The target was a DUF721 domain-containing protein from Bacteroidales, possibly one domain of the full protein: MKRKKAEPIDNILARYLRHIGLETPLNQYRLINAWALVVGENIAKKTKDIYIKNQTLCVSLQSPALRSDLQMKRQTLIARLNATVGTQVIVDIHFT

The starting design was an 86-residue minibinder: SNQEKTNAFILNLFKYLLREGRRIVRRARRAGKKAKPKAIREVRKLFKRGKRLARKAVKSKKSLDFTLEVFQAVEHLLIQQIKDIQ

Predicted structure:
């Protein structure tokens, strides 16, 4: 008999976080931490500041050349960052 | 079932960590910025114990990784609230 439910603790925690109003802040935290995983440690070290506002990841970089390079990859970065979290957290990235 | 007992344990552990973490933040807000280093240490210690208990209770690697990520995210949120104390 096939009785294996999907793992319920993930759903239970996610539902509780939603109930107490912490789901969005925690997903934003997870997305910001995914930055280093997605872009690699070398680029992460050259990131001066990173935060989310209005579903936009705001990234301040040390180098204009690095900023230009990452801007060309913006859509790929959005997709990979959201995929790492498992939900759509951001819709855009703004490089400064 | 054993899965249901594990789920209840983890949810109750999380509720406990959040409640106690919020108490530390409130106490630090009353005491002012001099209390920040002690409050940060208390939050880190609380969540270190919580993560240790989660590792003992959760057998699935996928579920454990998610649980630890949630615990770490809440720990970070609380520490930021302490750092924001004037």
């Amino acid at each position: 008999m096939k009785r294996k439910k999907a793992e319920p603790i993930d759903n239970i925690l996610a539902r509780y976080l939603r109930h107490i109003g912490l789901e969005t802040p925690l997903n934003q935290y997870r997305l910001i931490n995914a930055w280093a995983l997605v872009v690699g440690e070398n680029i992460a070290k050259k990131t001066k500041d990173i935060y989310i506002k209005n579903q936009t990841l705001c990234v301040s970089l040390q180098s204009p050349a690095l900023r230009s390079d990452l801007q060309m990859k913006r859509q790929t970065l959005i997709a990979r960052l959201n995929a790492t979290v498992g939900t759509q957290v951001i819709v855009d990235i703004h490089f400064t | 079932s054993n899965q249901e007992k594990t789920n209840a344990f983890i949810l109750n552990l999380f509720k406990y960590l959040l409640r106690e973490g919020r108490r530390i933040v409130r106490r630090a807000r009353r005491a002012g910025k001099k209390a920040k280093p002690k409050a940060i240490r208390e939050v880190r210690k609380l969540f270190k114990r919580g993560k240790r208990l989660a590792r003992k209770a959760v057998k699935s690697k996928k579920s454990l990784d998610f649980t630890l990520e949630v615990f770490q995210a809440v720990e970070h949120l609380l520490i930021q609230q302490i750092k924001d104390i004037q």

The site was mostly helical and largely hydrophobic. Binder helix 1 lay against target Ile9, Ile12, Leu13, Tyr16, Leu17 and Leu22, while helix 3 met target Asp10, Leu13, Leu17, Leu26, Tyr29 and Arg30. All structures and binding outcomes described here were computed, and none was measured. Each mutant was made from, and compared with, the best design so far, called the baseline.

The mutation p.Phe14Trp enlarged a binder ring that rested on target Leu13, Tyr16 and Leu17. It was predicted to destabilize the complex greatly. Tryptophan kept those partners and added Ile20 and Leu22, but binder Ile10 lost target Leu13 and binder Leu11 lost target Ile12. The larger ring may have displaced the neighboring turn of helix 1.

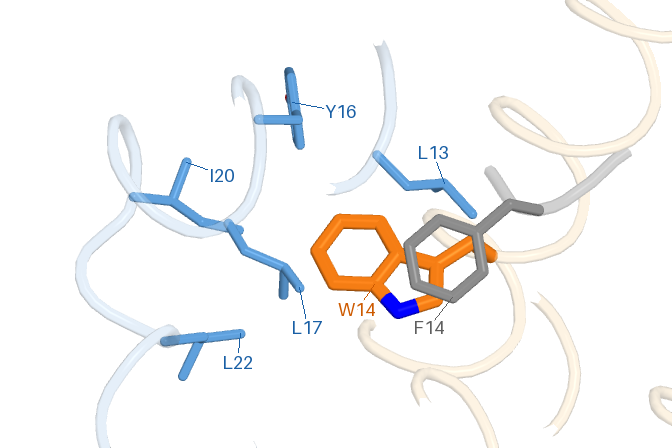
Binder p.Phe14Trp, with the old side chain in gray, the new in orange, and target Leu13, Tyr16, Leu17, Ile20 and Leu22 in blue. Here and below, any dashes link polar atoms that lie close in one sampled model; some don't hold up in repeat predictions, and the text doesn't count them.

In p.Asn7Trp/p.Phe14Met, the same phenylalanine changed along with binder Asn7, which touched target Ile9 and Ile12. The predicted loss was large. The mutant could not be placed reliably on the target, so its contacts offered no explanation, and neither mutation could be blamed alone.

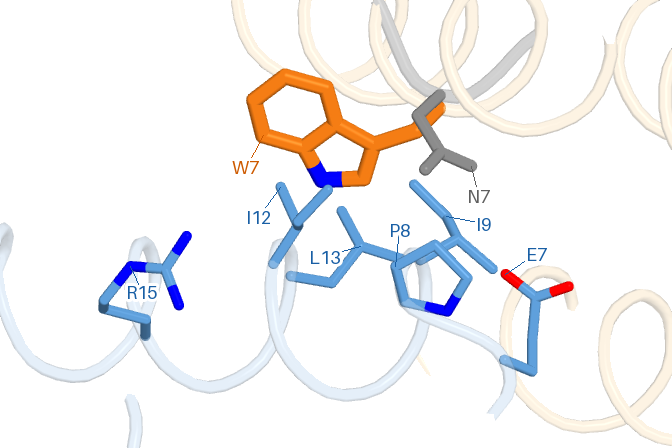
Binder p.Asn7Trp, laid onto the baseline pose, with target Glu7, Pro8, Ile9, Ile12, Leu13 and Arg15.

On helix 3, p.Lys62Ser shortened a binder side chain that only grazed target Asp10. The change was predicted to stabilize the complex and entered the baseline. Serine made equally little contact with Asp10, leaving the gain unexplained.

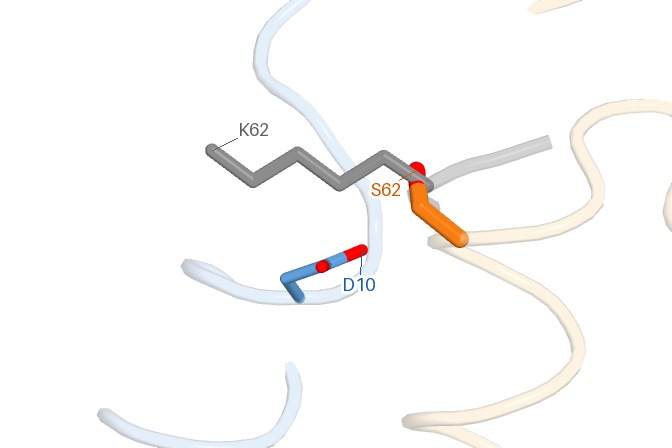
Binder p.Lys62Ser beside target Asp10.

Binder Lys15 lay against target Tyr16, and p.Lys15Phe gave it an aromatic ring. This was expected to hurt badly. Phenylalanine still met Tyr16, while binder Phe14 gained target Ile20 and binder Ile10 lost target Leu13. A rigid ring may have seated the helix less well than the long, flexible lysine.

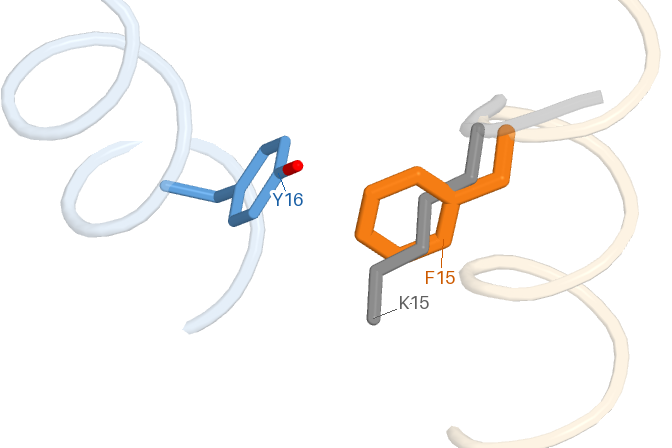
Binder p.Lys15Phe beside target Tyr16.

The mutation p.Glu69Trp replaced a binder glutamate that contacted target Leu26, Tyr29 and Arg30 and formed a salt bridge with the arginine. A large predicted loss followed. Tryptophan touched only Arg30 and could not pair with its charge, a likely cause. The hydrogen bond from binder Ser63 to target Asp10 also disappeared, as did the packing of binder Gln72 against target Tyr29.

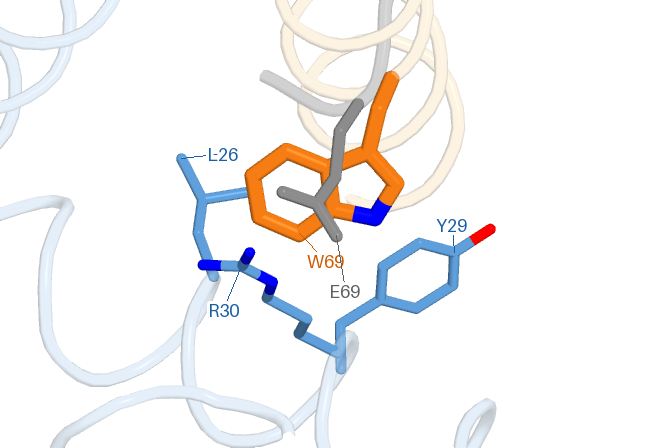
Binder p.Glu69Trp with target Leu26, Tyr29 and Arg30.

At the edge of the interface, p.Arg22Met removed a binder charge that just brushed target Leu22. It was predicted to destabilize the complex. Methionine found no lasting partner, and binder Gln72 and Ala73 lost their packing against target Tyr29 and Leu26, respectively, suggesting an indirect effect on helix 3.

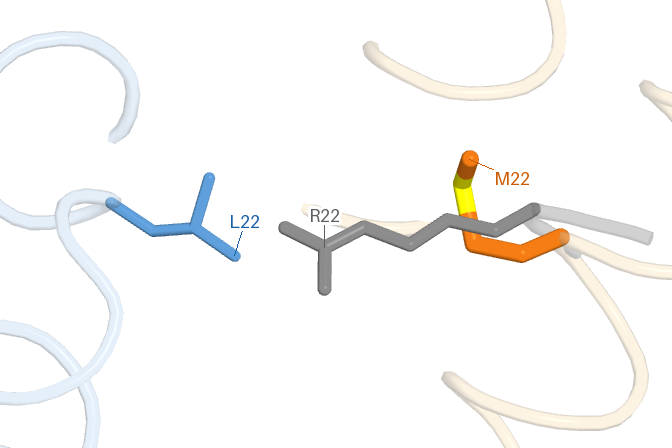
Binder p.Arg22Met near target Leu22.

The mutant p.Glu4Trp/p.Lys15Ala altered binder Glu4, which skimmed target Arg3 and Ala6, and the lysine beside target Tyr16. The pair was expected to hurt greatly. Tryptophan settled against Ala6, but alanine scarcely reached Tyr16. Uncovering the tyrosine was a plausible cost, though the two effects were not separated.

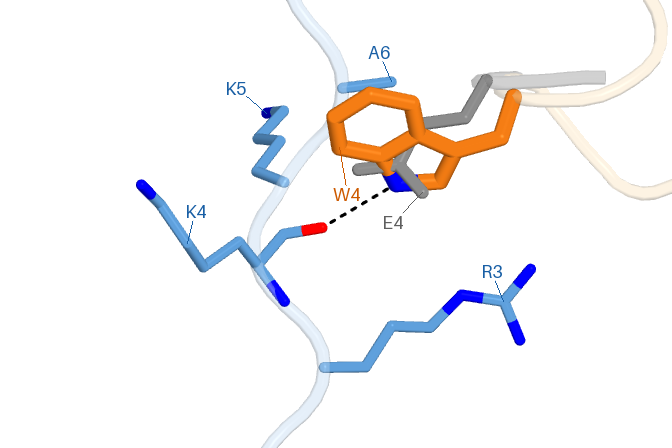
Binder p.Glu4Trp with target Arg3, Lys4, Lys5 and Ala6.

Binder Leu77, which rested on target Pro25, was shortened by p.Leu77Val. The result was a predicted loss. Valine hardly touched the proline, suggesting that this position needed reach as well as hydrophobicity.

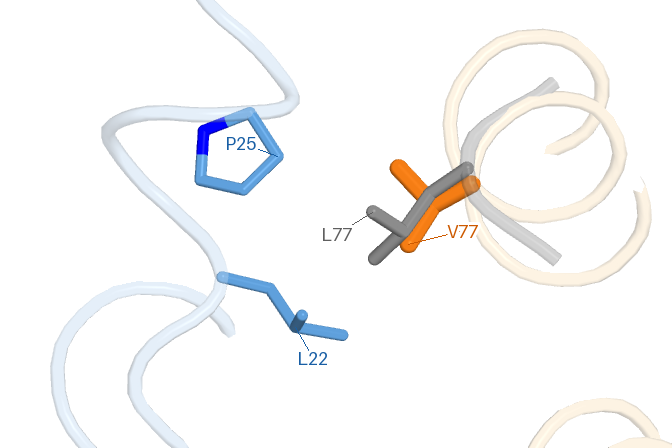
Binder p.Leu77Val with target Leu22 and Pro25.

In p.Gln3Met/p.Leu18Ile, the original binder residues touched target Ala6 and Leu22, respectively. The combination was predicted to destabilize the complex. Methionine kept Ala6, isoleucine traded Leu22 for target Tyr16 and Ile20, and binder Ser63 lost its hydrogen bond to target Asp10. Branching closer to the backbone may have redirected residue 18, although either mutation could have been responsible.

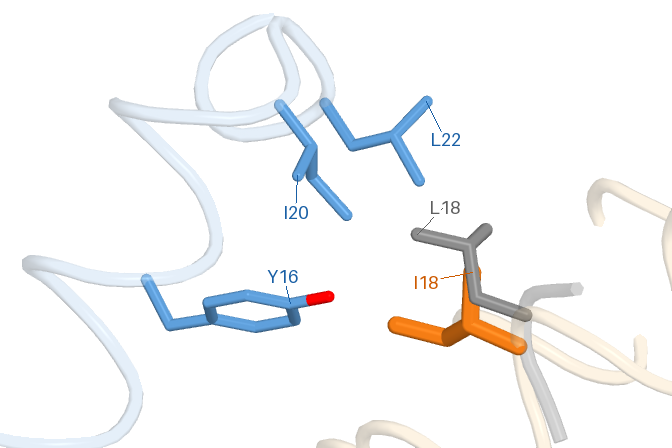
Binder p.Leu18Ile with target Tyr16, Ile20 and Leu22.

The mutation p.Ile10Arg put a charge where the binder met target Ile9 and Leu13. It was expected to hurt. Arginine retained only Ile9, and the binder's Ser63 hydrogen bond was lost, although binder Glu4 gained target Ala6 and binder Phe66 gained target Ala14 and Leu26. The cost of a charge beside nonpolar side chains probably outweighed these additions.

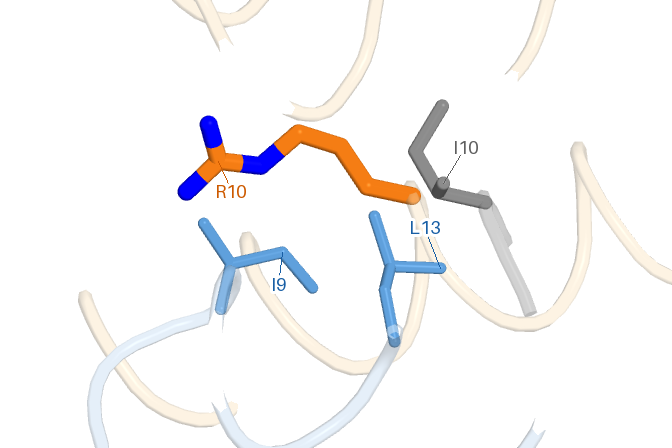
Binder p.Ile10Arg with target Ile9 and Leu13.

Binder Leu11 bridged target Ile12 and Tyr16, and p.Leu11Lys made it a lysine. The predicted loss was large. Lysine held Ile12 but not Tyr16, and a new contact between binder Val58 and target Ile9 did not compensate. A branched hydrocarbon apparently filled this hydrophobic space better than a charged chain.

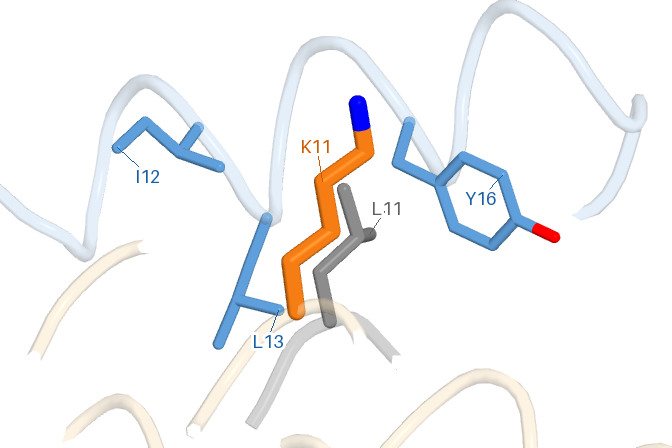
Binder p.Leu11Lys with target Ile12, Leu13 and Tyr16.

With p.Glu69Asp, the binder side chain spanning target Leu26, Tyr29 and Arg30 kept its charge but became one carbon shorter. This was predicted to destabilize the complex. Aspartate only grazed Arg30 and made no salt bridge, so charge without length seemed insufficient. Elsewhere, binder Phe66 gained target Arg30, binder Val74 and Leu77 gained target Leu26, and binder Ile10 lost target Leu13.

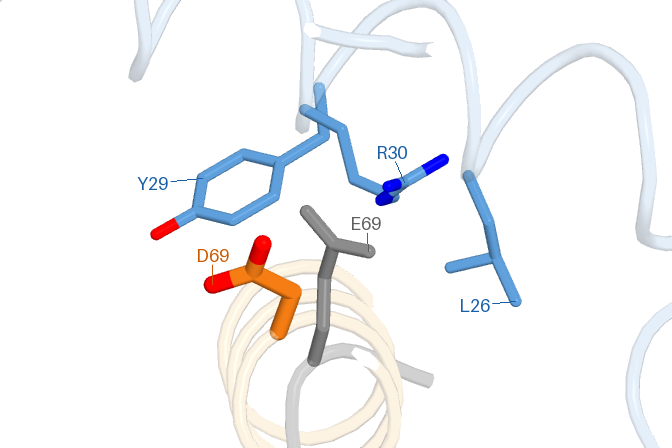
Binder p.Glu69Asp with target Leu26, Tyr29 and Arg30.

The mutant p.Gln3Phe/p.Ala73Val enlarged binder Gln3, beside target Ala6, and binder Ala73, against target Leu26 and Tyr29. It was expected to hurt. Phenylalanine spread across target Ala6, Glu7 and Pro8, and valine kept both partners, but binder Leu18 left target Leu22. Added bulk at either position may have shifted the binder.

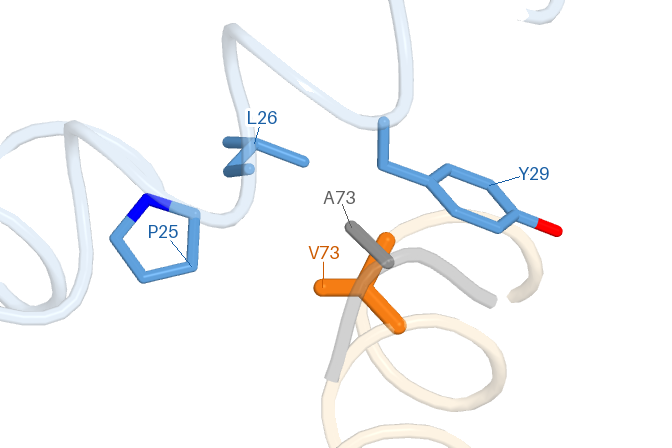
Binder p.Ala73Val with target Pro25, Leu26 and Tyr29.

The mutant p.Ile10Val/p.Gln72Ser trimmed binder Ile10, against target Ile9 and Leu13, and binder Gln72, which touched and hydrogen-bonded to target Tyr29. The pair was expected to help, and both mutations joined p.Lys62Ser in the baseline. Valine kept only Ile9, while serine touched Tyr29 without the hydrogen bond. These reduced contacts did not explain the gain, and neither mutation could take sole credit.

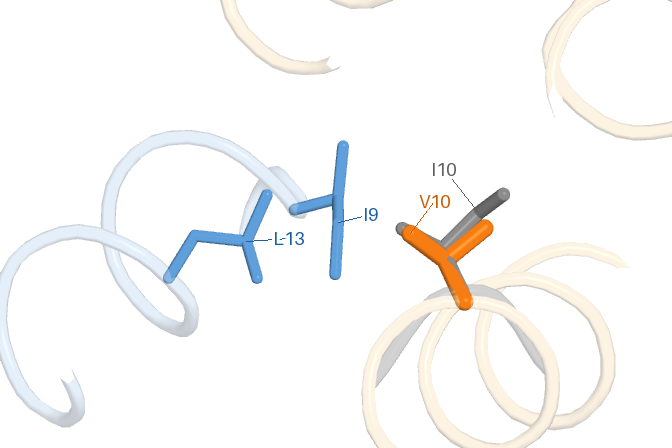
Binder p.Ile10Val with target Ile9 and Leu13.

The mutation p.Leu77Met placed a longer, unbranched binder side chain where leucine met target Pro25. It gave a predicted gain and was carried into the baseline. Methionine kept Pro25 and also reached target Leu22. Together with the loss for valine, this suggested that nonpolar reach mattered here.

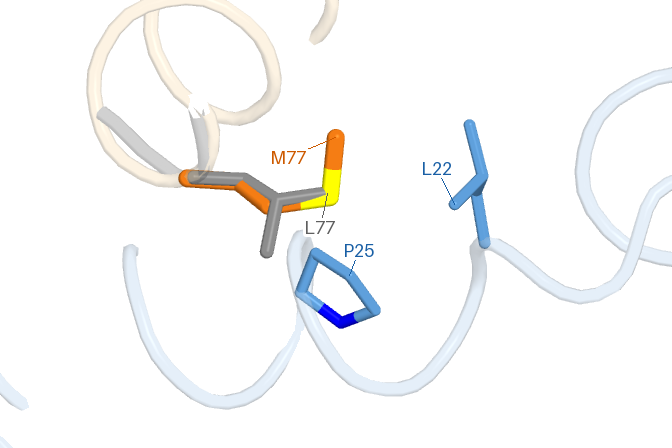
Binder p.Leu77Met with target Leu22 and Pro25.

Binder Glu4, in marginal contact with target Ala6, was cut back by p.Glu4Ala. Predicted stability was essentially unchanged, and the baseline kept glutamate. Alanine made no consistent target contact, implying that the original side chain contributed little.

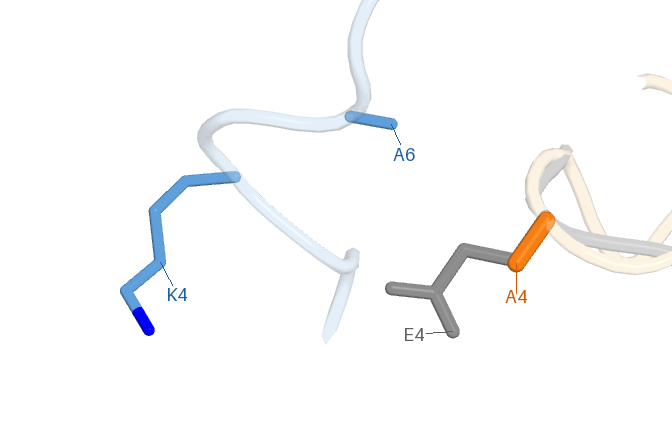
Binder p.Glu4Ala with target Lys4 and Ala6.

The mutant p.Asn7Tyr/p.Ala73Tyr introduced two aromatic rings. Binder Asn7 had touched target Ile9 and Ile12 and hydrogen-bonded to the backbone of target Glu7, while binder Ala73 had met target Leu26 and Tyr29. The pair was predicted to destabilize the complex severely. The tyrosines added target Pro8 and Pro25, respectively, but the hydrogen bond vanished, and binder Gln3, Leu18 and Glu69 lost target Ala6, Leu22 and Leu26, in that order. One or both rings may have wedged the surfaces apart.

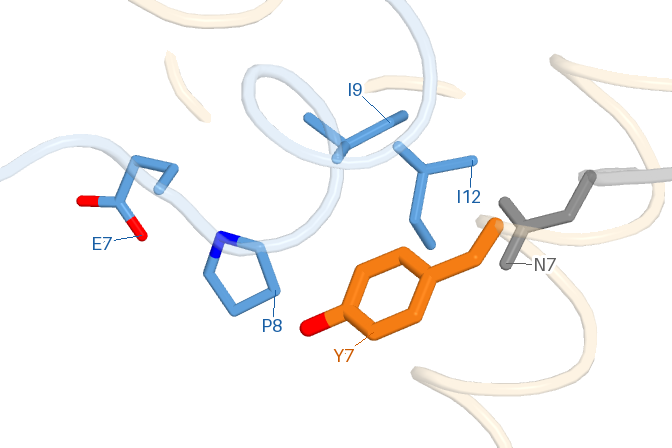
Binder p.Asn7Tyr with target Glu7, Pro8, Ile9 and Ile12.

In p.Glu69Pro/p.His76Ser, the binder's salt-bridge partner for target Arg30 changed together with a histidine resting on target Tyr29. The predicted loss was large. Proline made no stable target contact, and the binder's Ser63 hydrogen bond was lost, although Ser76 still touched Tyr29 and gained a backbone hydrogen bond with it. The missing salt bridge and proline's tendency to disrupt helices were likely causes, but the serine's share was unknown.

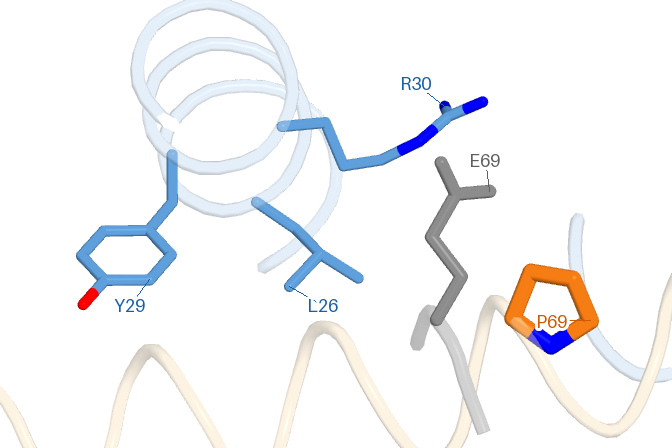
Binder p.Glu69Pro with target Leu26, Tyr29 and Arg30.

The best design overall was p.Ile10Val/p.Lys62Ser/p.Gln72Ser/p.Leu77Met, which had a confidently modelled interface and a large predicted gain over the start: SNQEKTNAFVLNLFKYLLREGRRIVRRARRAGKKAKPKAIREVRKLFKRGKRLARKAVKSKSSLDFTLEVFSAVEHMLIQQIKDIQ

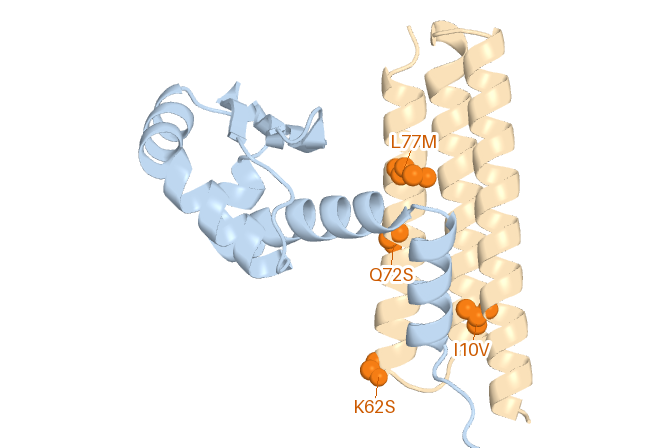
The whole final complex, with the target in pale blue, the binder in pale orange, and side chains that differ from the start as orange spheres.

The predictions favored a binder that covered the target's hydrophobic face with closely fitting side chains. On helix 1, this meant Leu11, Phe14 and Leu18 over target Ile12, Leu13, Tyr16, Leu17 and Leu22. They were supported by a compact nonpolar residue at binder position 10, a long, flexible Lys15 beside target Tyr16, and Asn7 hydrogen-bonded to the target backbone. On helix 3, the predictions favored Glu69, with both the charge and the length to pair with target Arg30, and Met77, which reached target Leu22 and Pro25. The best design also had small residues at binder positions 62, 72 and 73, with Ser63 hydrogen-bonded to target Asp10.

The changes to avoid, by these predictions, were positive charges at binder positions 10 and 11, shorter side chains at 69 and 77, methionine in place of Arg22, and new or larger rings at 14, 15 and 69. Bulk at binder positions 7 and 73 was also suspect, though tested only in pairs. Additional contacts were seldom expected to help when they came at the expense of existing packing.